The starting design is a nanobody (VHH) of 119 residues, modelled with all three of its CDR loops against an ABM domain-containing protein.

Target sequence: MVARLWHGVTLTAVADAYLAFLRERAVADYRATPGNLAVHILRRDEGRLSHFITLTHWQSRQAIEAFAGADITRAKYYPEDAGFLLEYEPTVQHYEIEAYPIADP

Starting nanobody: QLQLQESGPGLVKPSETLSLTCTVSGGSISSGGHLWGWIRQPPGKGLEWIGHINHEGITLYEPSLENRVTISVDTSKNQFSLKLSSVTAADTAVYYCARSRLFRKTLHRGQGTLVTVSS

Predicted complex (target, then binder):
């Protein structure tokens, strides 16, 4: 299993709107991609800046190609990001997942 | 290789507007990977952040300067600028343009230009 981690920064004043956009567009696109296993959006407000992380779990690096294209290290951006993001991180990092789930209740 | 070059008048009269331009070479403002900003160092004092702008024109300014500062970007010329209105002797400083990233918290600045506010 592979984790894909993307980071973005907005002004806090528009952070709620950006989260709504991520929910409507990015989360839907992730979940529609075969081999996506989980989507988490993390948010931390720091004064007038808000940091977002999308943490996504995938069956394999090959599964990510259907979302991000052949060079999976490139970050994927939507046209709407131009109204929200202060900077565009050009690349994203991938991590091997070693999972230790708590037993199903 | 990234180069940042400040240009503008070195002497500004009190009450007038300080105006500087930063010319960027070896990198592109329009790529959107960085923020473009201004910092200054008054004589005998530490560095003071003035503000920054992204390639789309989204700005953030030092709150104490916000009512006097305008930062603008011209992506077609690969330049960005500072205007500081209603200057006093307290605005005398070495002014630096800079490229930064919030995520990696990196800063690359130019060599600086002295601006003196004097009659």
């Amino acid at each position: 299993m592979v984790a894909r981690l993307w980071h973005g920064v907005t002004l806090t004043a528009v952070a709620d709107a950006y989260l709504a956009f991520l929910r409507e567009r990015a989360v839907a696109d992730y979940r529609a991609t075969p081999g996506n296993l989980a989507v988490h959006i993390l948010r931390r407000d720091e004064g007038r800046l808000s940091h977002f992380i999308t943490l996504t779990h995938w069956q394999s690096r090959q599964a990510i190609e259907a979302f991000a294209g052949a060079d999976i290290t490139r970050a994927k951006y939507y046209p709407e990001d131009a109204g929200f993001l202060l900077e565009y991180e050009p690349t994203v990092q991938h991590y091997e997942i070693e999972a230790y789930p708590i037993a199903d209740p | 290789q990234l180069q940042l070059q400040e240009s503008g008048p070195g002497l500004v009269k009190p009450s007038e507007t300080l105006s500087l331009t930063c010319t960027v070479s070896g990198g592109s403002i329009s790529s959107g990977g960085h923020l473009w900003g201004w910092i200054r160092q008054p004589p005998g004092k530490g560095l003071e952040w003035i503000g920054h702008i992204n390639h789309e024109g989204i700005t953030l300014y030092e709150p104490s300067l916000e009512n006097r500062v305008t930062i603008s970007v011209d992506t077609s010329k690969n330049q960005f600028s500072l205007k500081l209105s209603s200057v006093t002797a307290a605005d005398t400083a070495v002014y630096y343009c800079a490229r930064s990233r919030l995520f990696r918290k990196t800063l690359h600045r130019g060599q600086g230009t002295l601006v003196t506010v004097s009659s």

Residues are numbered sequentially along each chain, with no antibody numbering scheme. Both the structures and the binding changes come from computer predictions of each variant's interface, and none has been measured.

The nanobody sits along the target's A82 to E89, a stretch that is mostly loop, and reaches onto nearby strands. In CDR1, G32 makes a backbone-to-backbone hydrogen bond with target Y88, and L35 leans on target L86. In CDR2, N54 hydrogen bonds to the backbone of target L85 and L86, while I58 and L60 cover target L11. In CDR3, L102 and F103 hold target E87 through their backbones, and R101 and R104 form salt bridges with target E89.

## S100D in CDR3

Gain, loss or no change from S100D? A large predicted loss. The binder's S100 has no consistent contact with the target, yet with aspartate there the complex cannot be placed reliably. Repulsion from target E87 and E89, which CDR3 faces, is a plausible cause, though there are no contacts to confirm it. The starting design remains the current lead.

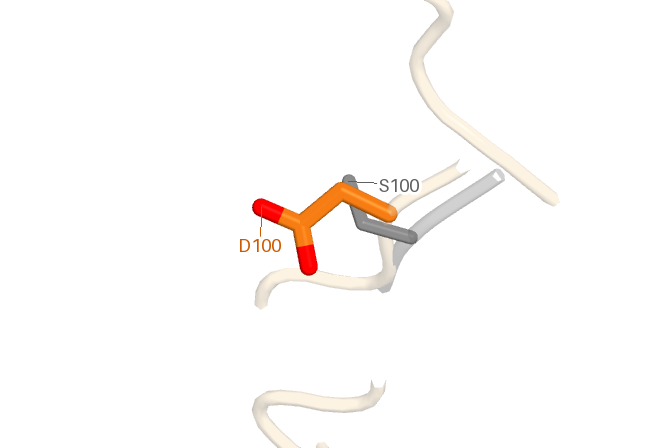
The S100D site, with no target residue near enough to draw; close-ups show the old side chain in gray, the new one in orange and any target residues in blue. Here and below, any dashes link polar atoms that lie close in one sampled model; a bond that most other predictions lack is treated as absent in the text.

## F103L in CDR3

Would you class F103L as a gain, a loss or neutral for binding? A large predicted gain. The binder's F103 rests against target H7, whereas leucine fits against target H7, G8, V9 and E87 and keeps the backbone hydrogen bond to E87. The smaller, branched side chain seems to settle where a flat ring cannot. Elsewhere, binder L35 picks up a contact with target E87, and binder N54 stops packing against target L86. This variant becomes the current lead.

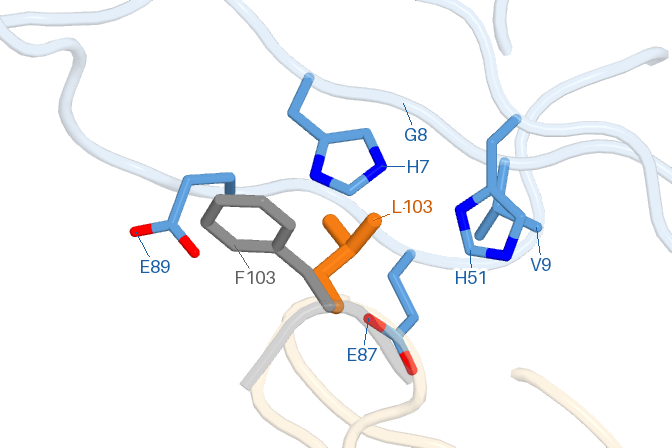
F103L beside target H7, G8, V9, H51, E87 and E89.

## I58N in CDR2

Does I58N push affinity up or down? Down, and by a lot, in the prediction. The binder's I58 lies against target L11 and L86, and with asparagine there is no dependable binding arrangement. A polar amide probably makes a poor partner for those leucines, whose side chains offer it no hydrogen bonds. I58 stays.

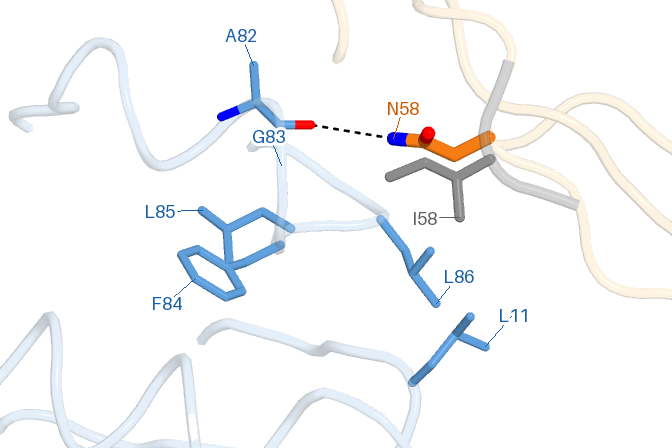
I58N with target L11 and the stretch from A82 to L86.

## L103H in CDR3

Is it fair to say that L103H outperforms the current lead? No, it is predicted to bind far less well. Histidine hydrogen bonds to target H7 and touches target E89, but gives up leucine's packing against G8, V9 and E87. The binder also loses the salt bridges from R101 and R104 to target E89, and the contact from L35 to target E87. The new hydrogen bond apparently cannot make up for the lost fit, so leucine stays.

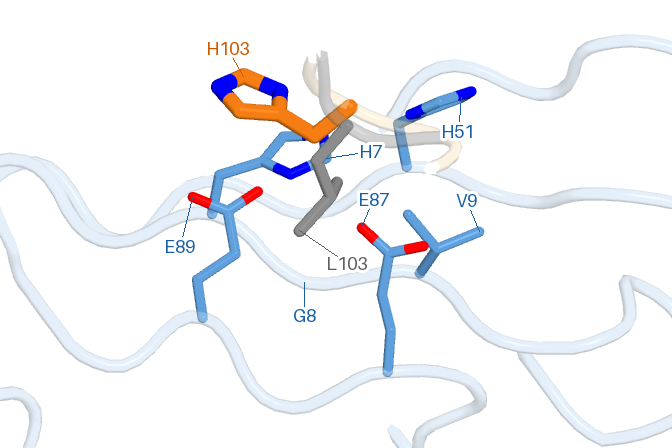
L103H among target H7, G8, V9, H51, E87 and E89.

## L103R in CDR3

Should L103R be avoided? Yes, predicted binding drops sharply. Arginine forms salt bridges with target E87 and E89 and still touches target H7 and V9, but no longer packs against G8 or E87. Opposite charges look attractive, yet they must shed water to pair, and this spot seems to value a compact nonpolar shape more. The current lead is unchanged.

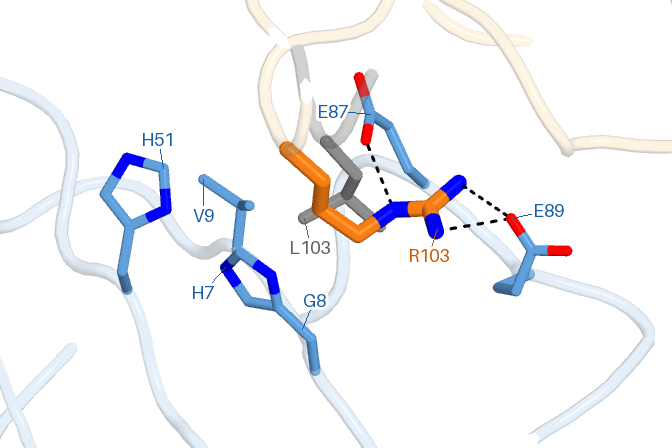
L103R with target H7, G8, V9, H51, E87 and E89.

## L60E in CDR2

If you tried L60E, what would you expect for binding? The prediction is a steep decline. The binder's L60 lies against target L11 and R48. Glutamate could in principle pair with that arginine, but the variant yields no trustworthy model of the complex. The likely cost is replacing a hydrophobic partner of L11 with a charge. L60 is kept.

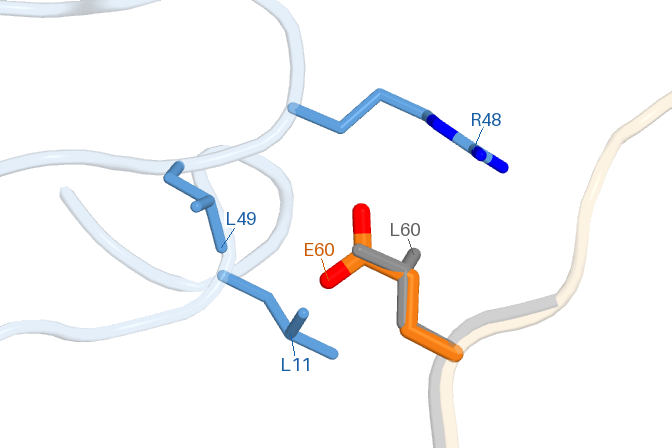
L60E laid onto the earlier design's pose, beside target L11, R48 and L49.

## R104Y in CDR3

Does R104Y bring a gain, a loss or no change? A predicted loss. The binder's R104 forms a salt bridge with target E89. Tyrosine still reaches that glutamate, hydrogen bonding to it and lying against it, but carries no charge. A neutral contact seems a weaker substitute for the ion pair, and arginine stays.

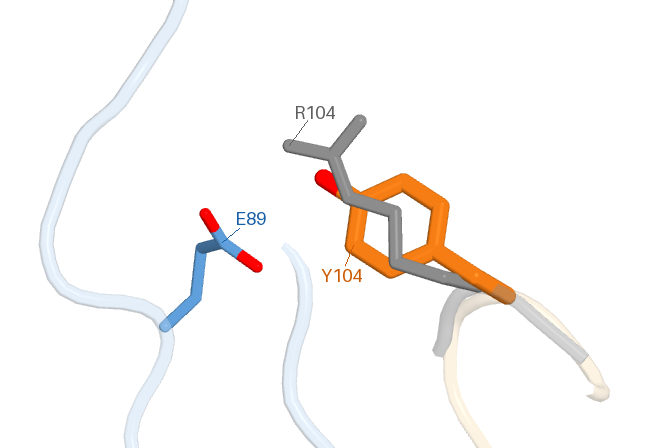
R104Y next to target E89.

## H34G in CDR1

Where does H34G belong: gain, loss or neutral? It is a predicted gain. The binder's H34 has no stable target contact, and glycine only brushes target L86 and E87. Meanwhile, binder L35 and L102 stop packing against target E87, and binder R101 loses its salt bridge to target E89.

These contacts do not explain the improvement. Removing the side chain may give the loops room to settle, but that is a guess. H34G joins F103L in the current lead.

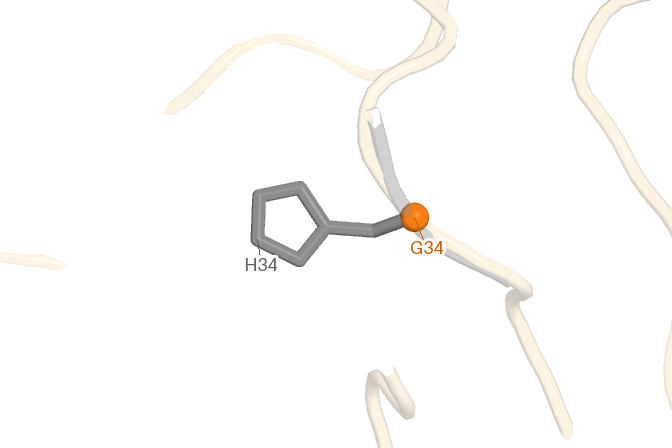
The H34G site, with no target residue close enough to be drawn.

## L60W in CDR2

Which way do you think L60W moves affinity? Down, according to the prediction. Tryptophan keeps the contact with target L11 and trades target R48 for L49 and L86. The effects spread: binder L35 regains target E87, and binder E66 forms a salt bridge with target R48. However, binder N54 loses its hydrogen bond to the backbone of target L85, and binder P63 and L102 part from target R48 and L49, respectively. The bulky ring probably nudges the surrounding interface out of place. Leucine is retained.

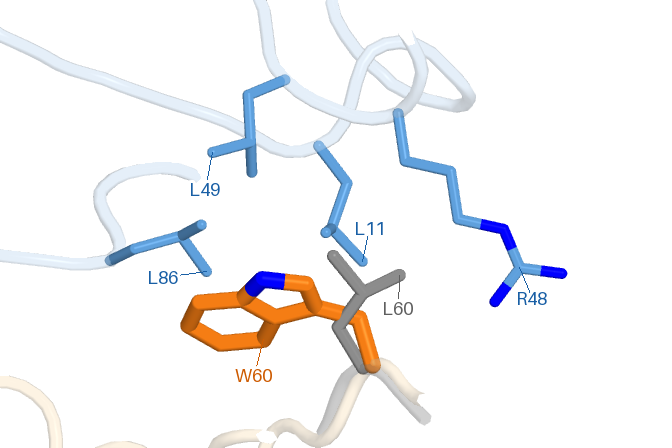
L60W with target L11, R48, L49 and L86.

## R104K in CDR3

Does R104K beat the current lead at binding the target? No, the two are predicted to be about on par. Lysine keeps the salt bridge with target E89. Set beside the tyrosine variant, this suggests that positive charge matters more here than the particular group carrying it. The current lead keeps R104.

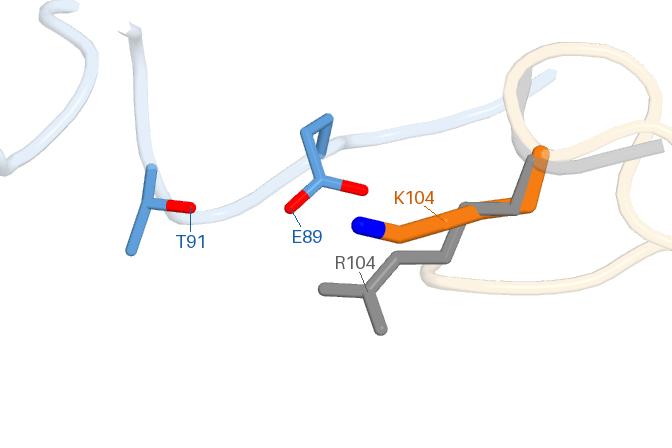
R104K near target E89 and T91.

## R101S in CDR3

Is R101S a substitution to avoid? Not necessarily, since its predicted effect is neutral. In the current lead, R101 has already lost its salt bridge and only grazes target E87. Serine makes a hydrogen bond to that glutamate, with no evident net benefit. Unlike the charge at binder position 104, this one appears dispensable. The substitution is not carried forward.

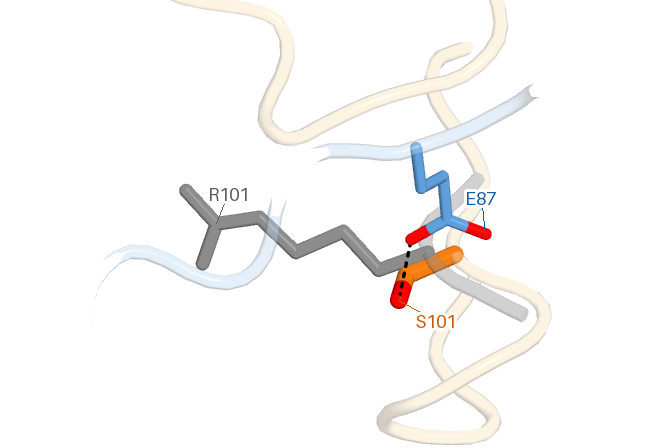
R101S beside target E87.

## L60D in CDR2

What would you anticipate from L60D? A decline in predicted binding. Aspartate forms a salt bridge with target R48 and still touches target L11. Around it, though, binder I58 loses its contact with L11, binder Y61 loses its backbone hydrogen bond to R48, and binder P63 leaves R48 too. The new ion pair seems to come at its neighbours' expense, and L60 stays.

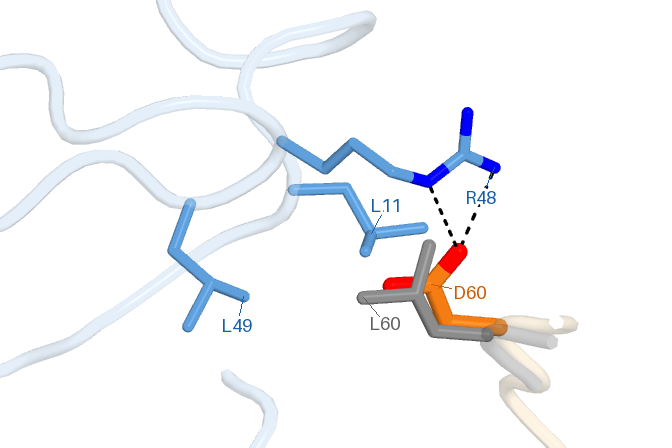
L60D with target L11, R48 and L49.

## Y61F in CDR2

Gain, loss or no change from Y61F? Essentially no change is predicted. The binder's Y61 hydrogen bonds to target R48 through its backbone, and phenylalanine does the same. The tyrosine hydroxyl seems to add little to the interface. The current lead stands.

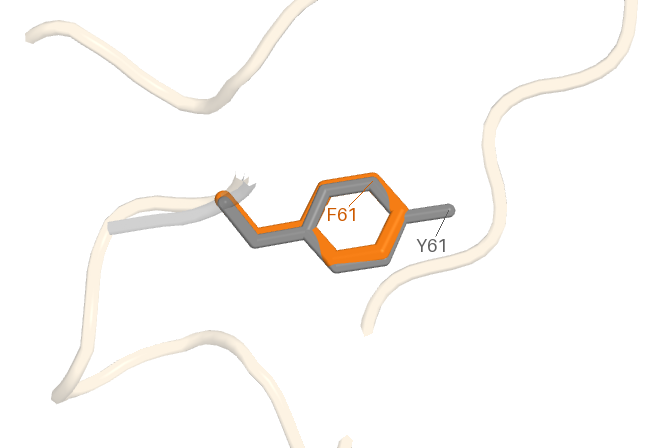
The Y61F site, with no target residue within drawing range.

## Y61T in CDR2

Would you call Y61T a gain, a loss or neutral? Neutral for predicted binding. Threonine does away with the aromatic ring altogether, yet the backbone hydrogen bond to target R48 survives. A contact made by the main chain can often tolerate quite different side chains, which is probably the case here. Y61 is kept.

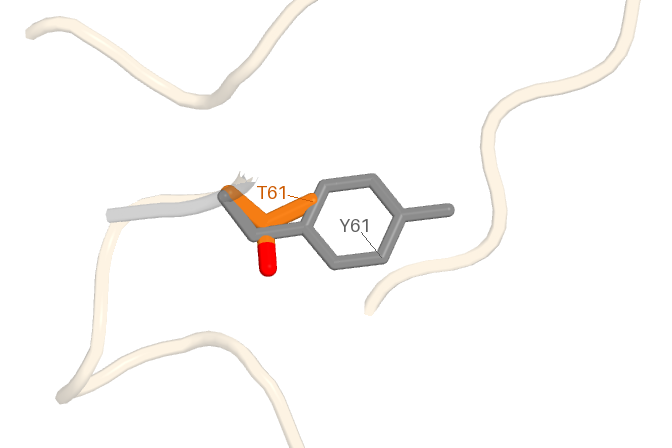
Close-up of Y61T, where no target residue is near enough to appear.

## N54A in CDR2

In your view, does N54A raise or lower affinity? It lowers predicted affinity a great deal. The binder's N54 hydrogen bonds to the backbone of target L85 and L86. Alanine still touches L86 but has no amide to make those bonds. They probably hold CDR2 in register with the target loop, a job that nonpolar contact alone does poorly. Asparagine stays.

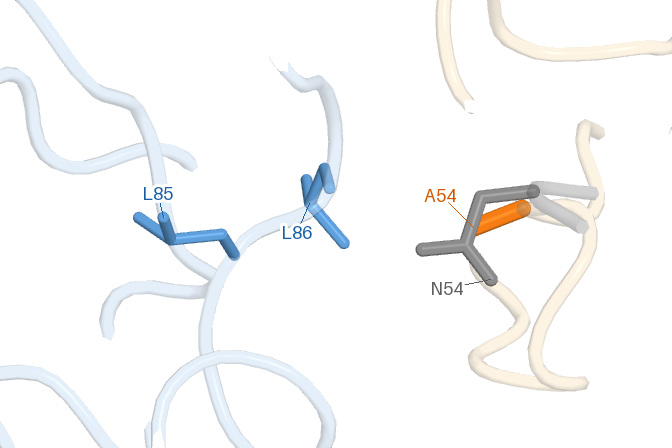
N54A against target L85 and L86.

## L103N in CDR3

Is it accurate to say that L103N outperforms the current lead? No, its predicted binding falls far short. Asparagine is close to leucine in size, stays in contact with target E87 and adds a hydrogen bond to target H7. It loses the packing against target H7, G8 and V9, however, which suggests that this position needs nonpolar character as well as a suitable size. L103 remains.

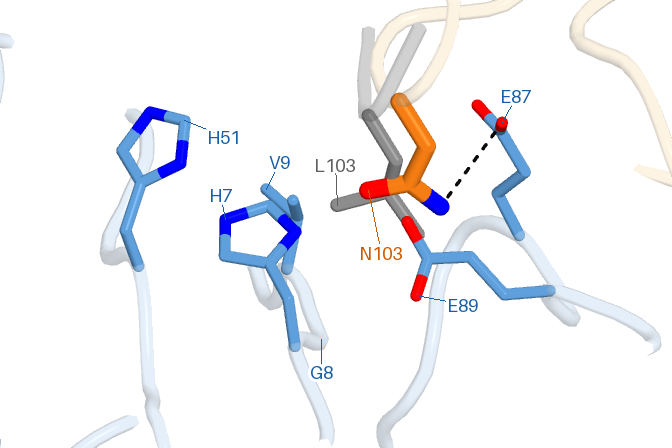
L103N surrounded by target H7, G8, V9, H51, E87 and E89.

## S100F in CDR3

If you tried S100F, what outcome would you expect? An improvement in predicted binding. Serine and phenylalanine both make only glancing contact with target E87, so the contacts offer no explanation. The ring might support the shape of CDR3 from within the nanobody, though that is speculation. S100F is carried forward.

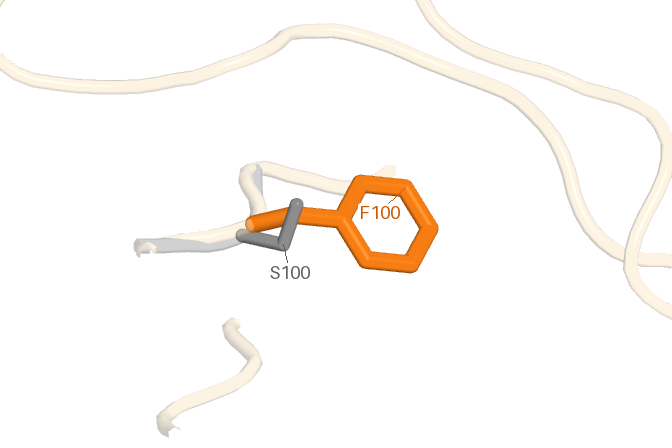
The S100F site, with no target residue close enough to show.

## What this target wants

The best design of the series is H34G+S100F+F103L. It is predicted to bind far better than the start, and its interface is modelled with confidence.

Final nanobody: QLQLQESGPGLVKPSETLSLTCTVSGGSISSGGGLWGWIRQPPGKGLEWIGHINHEGITLYEPSLENRVTISVDTSKNQFSLKLSSVTAADTAVYYCARFRLLRKTLHRGQGTLVTVSS

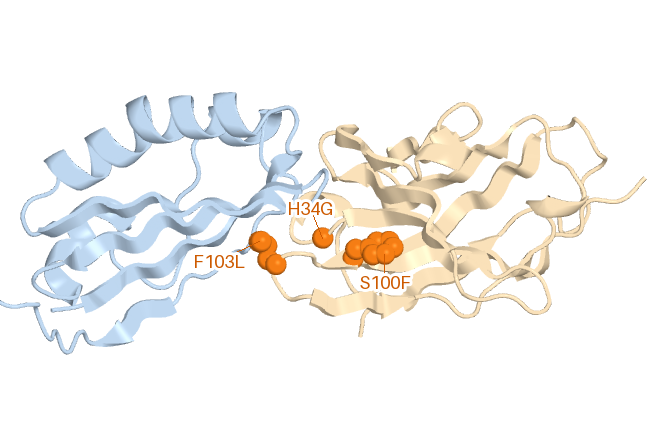
The whole final complex, with the target in pale blue, the binder in pale orange and the side chains that differ from the start as orange spheres.

The predictions favor medium-sized aliphatic side chains at the heart of this interface. On the binder, that means leucine at 103 against target H7, G8, V9 and E87, isoleucine at 58 against target L11 and L86, and leucine at 60 against target L11, R48 and L49. They also favor specific polar anchors: asparagine at binder position 54 for the backbone of target L85 and L86, and arginine or lysine at 104 for target E89.

At the edge of the interface, the predictions prefer glycine at binder position 34 and phenylalanine at 100, for reasons the contacts leave open. Binder position 61 accepts phenylalanine or threonine, and 101 accepts serine.

The substitutions to avoid, on these predictions, are polar, charged or aromatic side chains at binder position 103, acids or tryptophan at 60, asparagine at 58, alanine at 54, aspartate at 100 and tyrosine at 104. Where a leucine already fits this target, the predictions favor keeping that fit over trading it for a new hydrogen bond or salt bridge.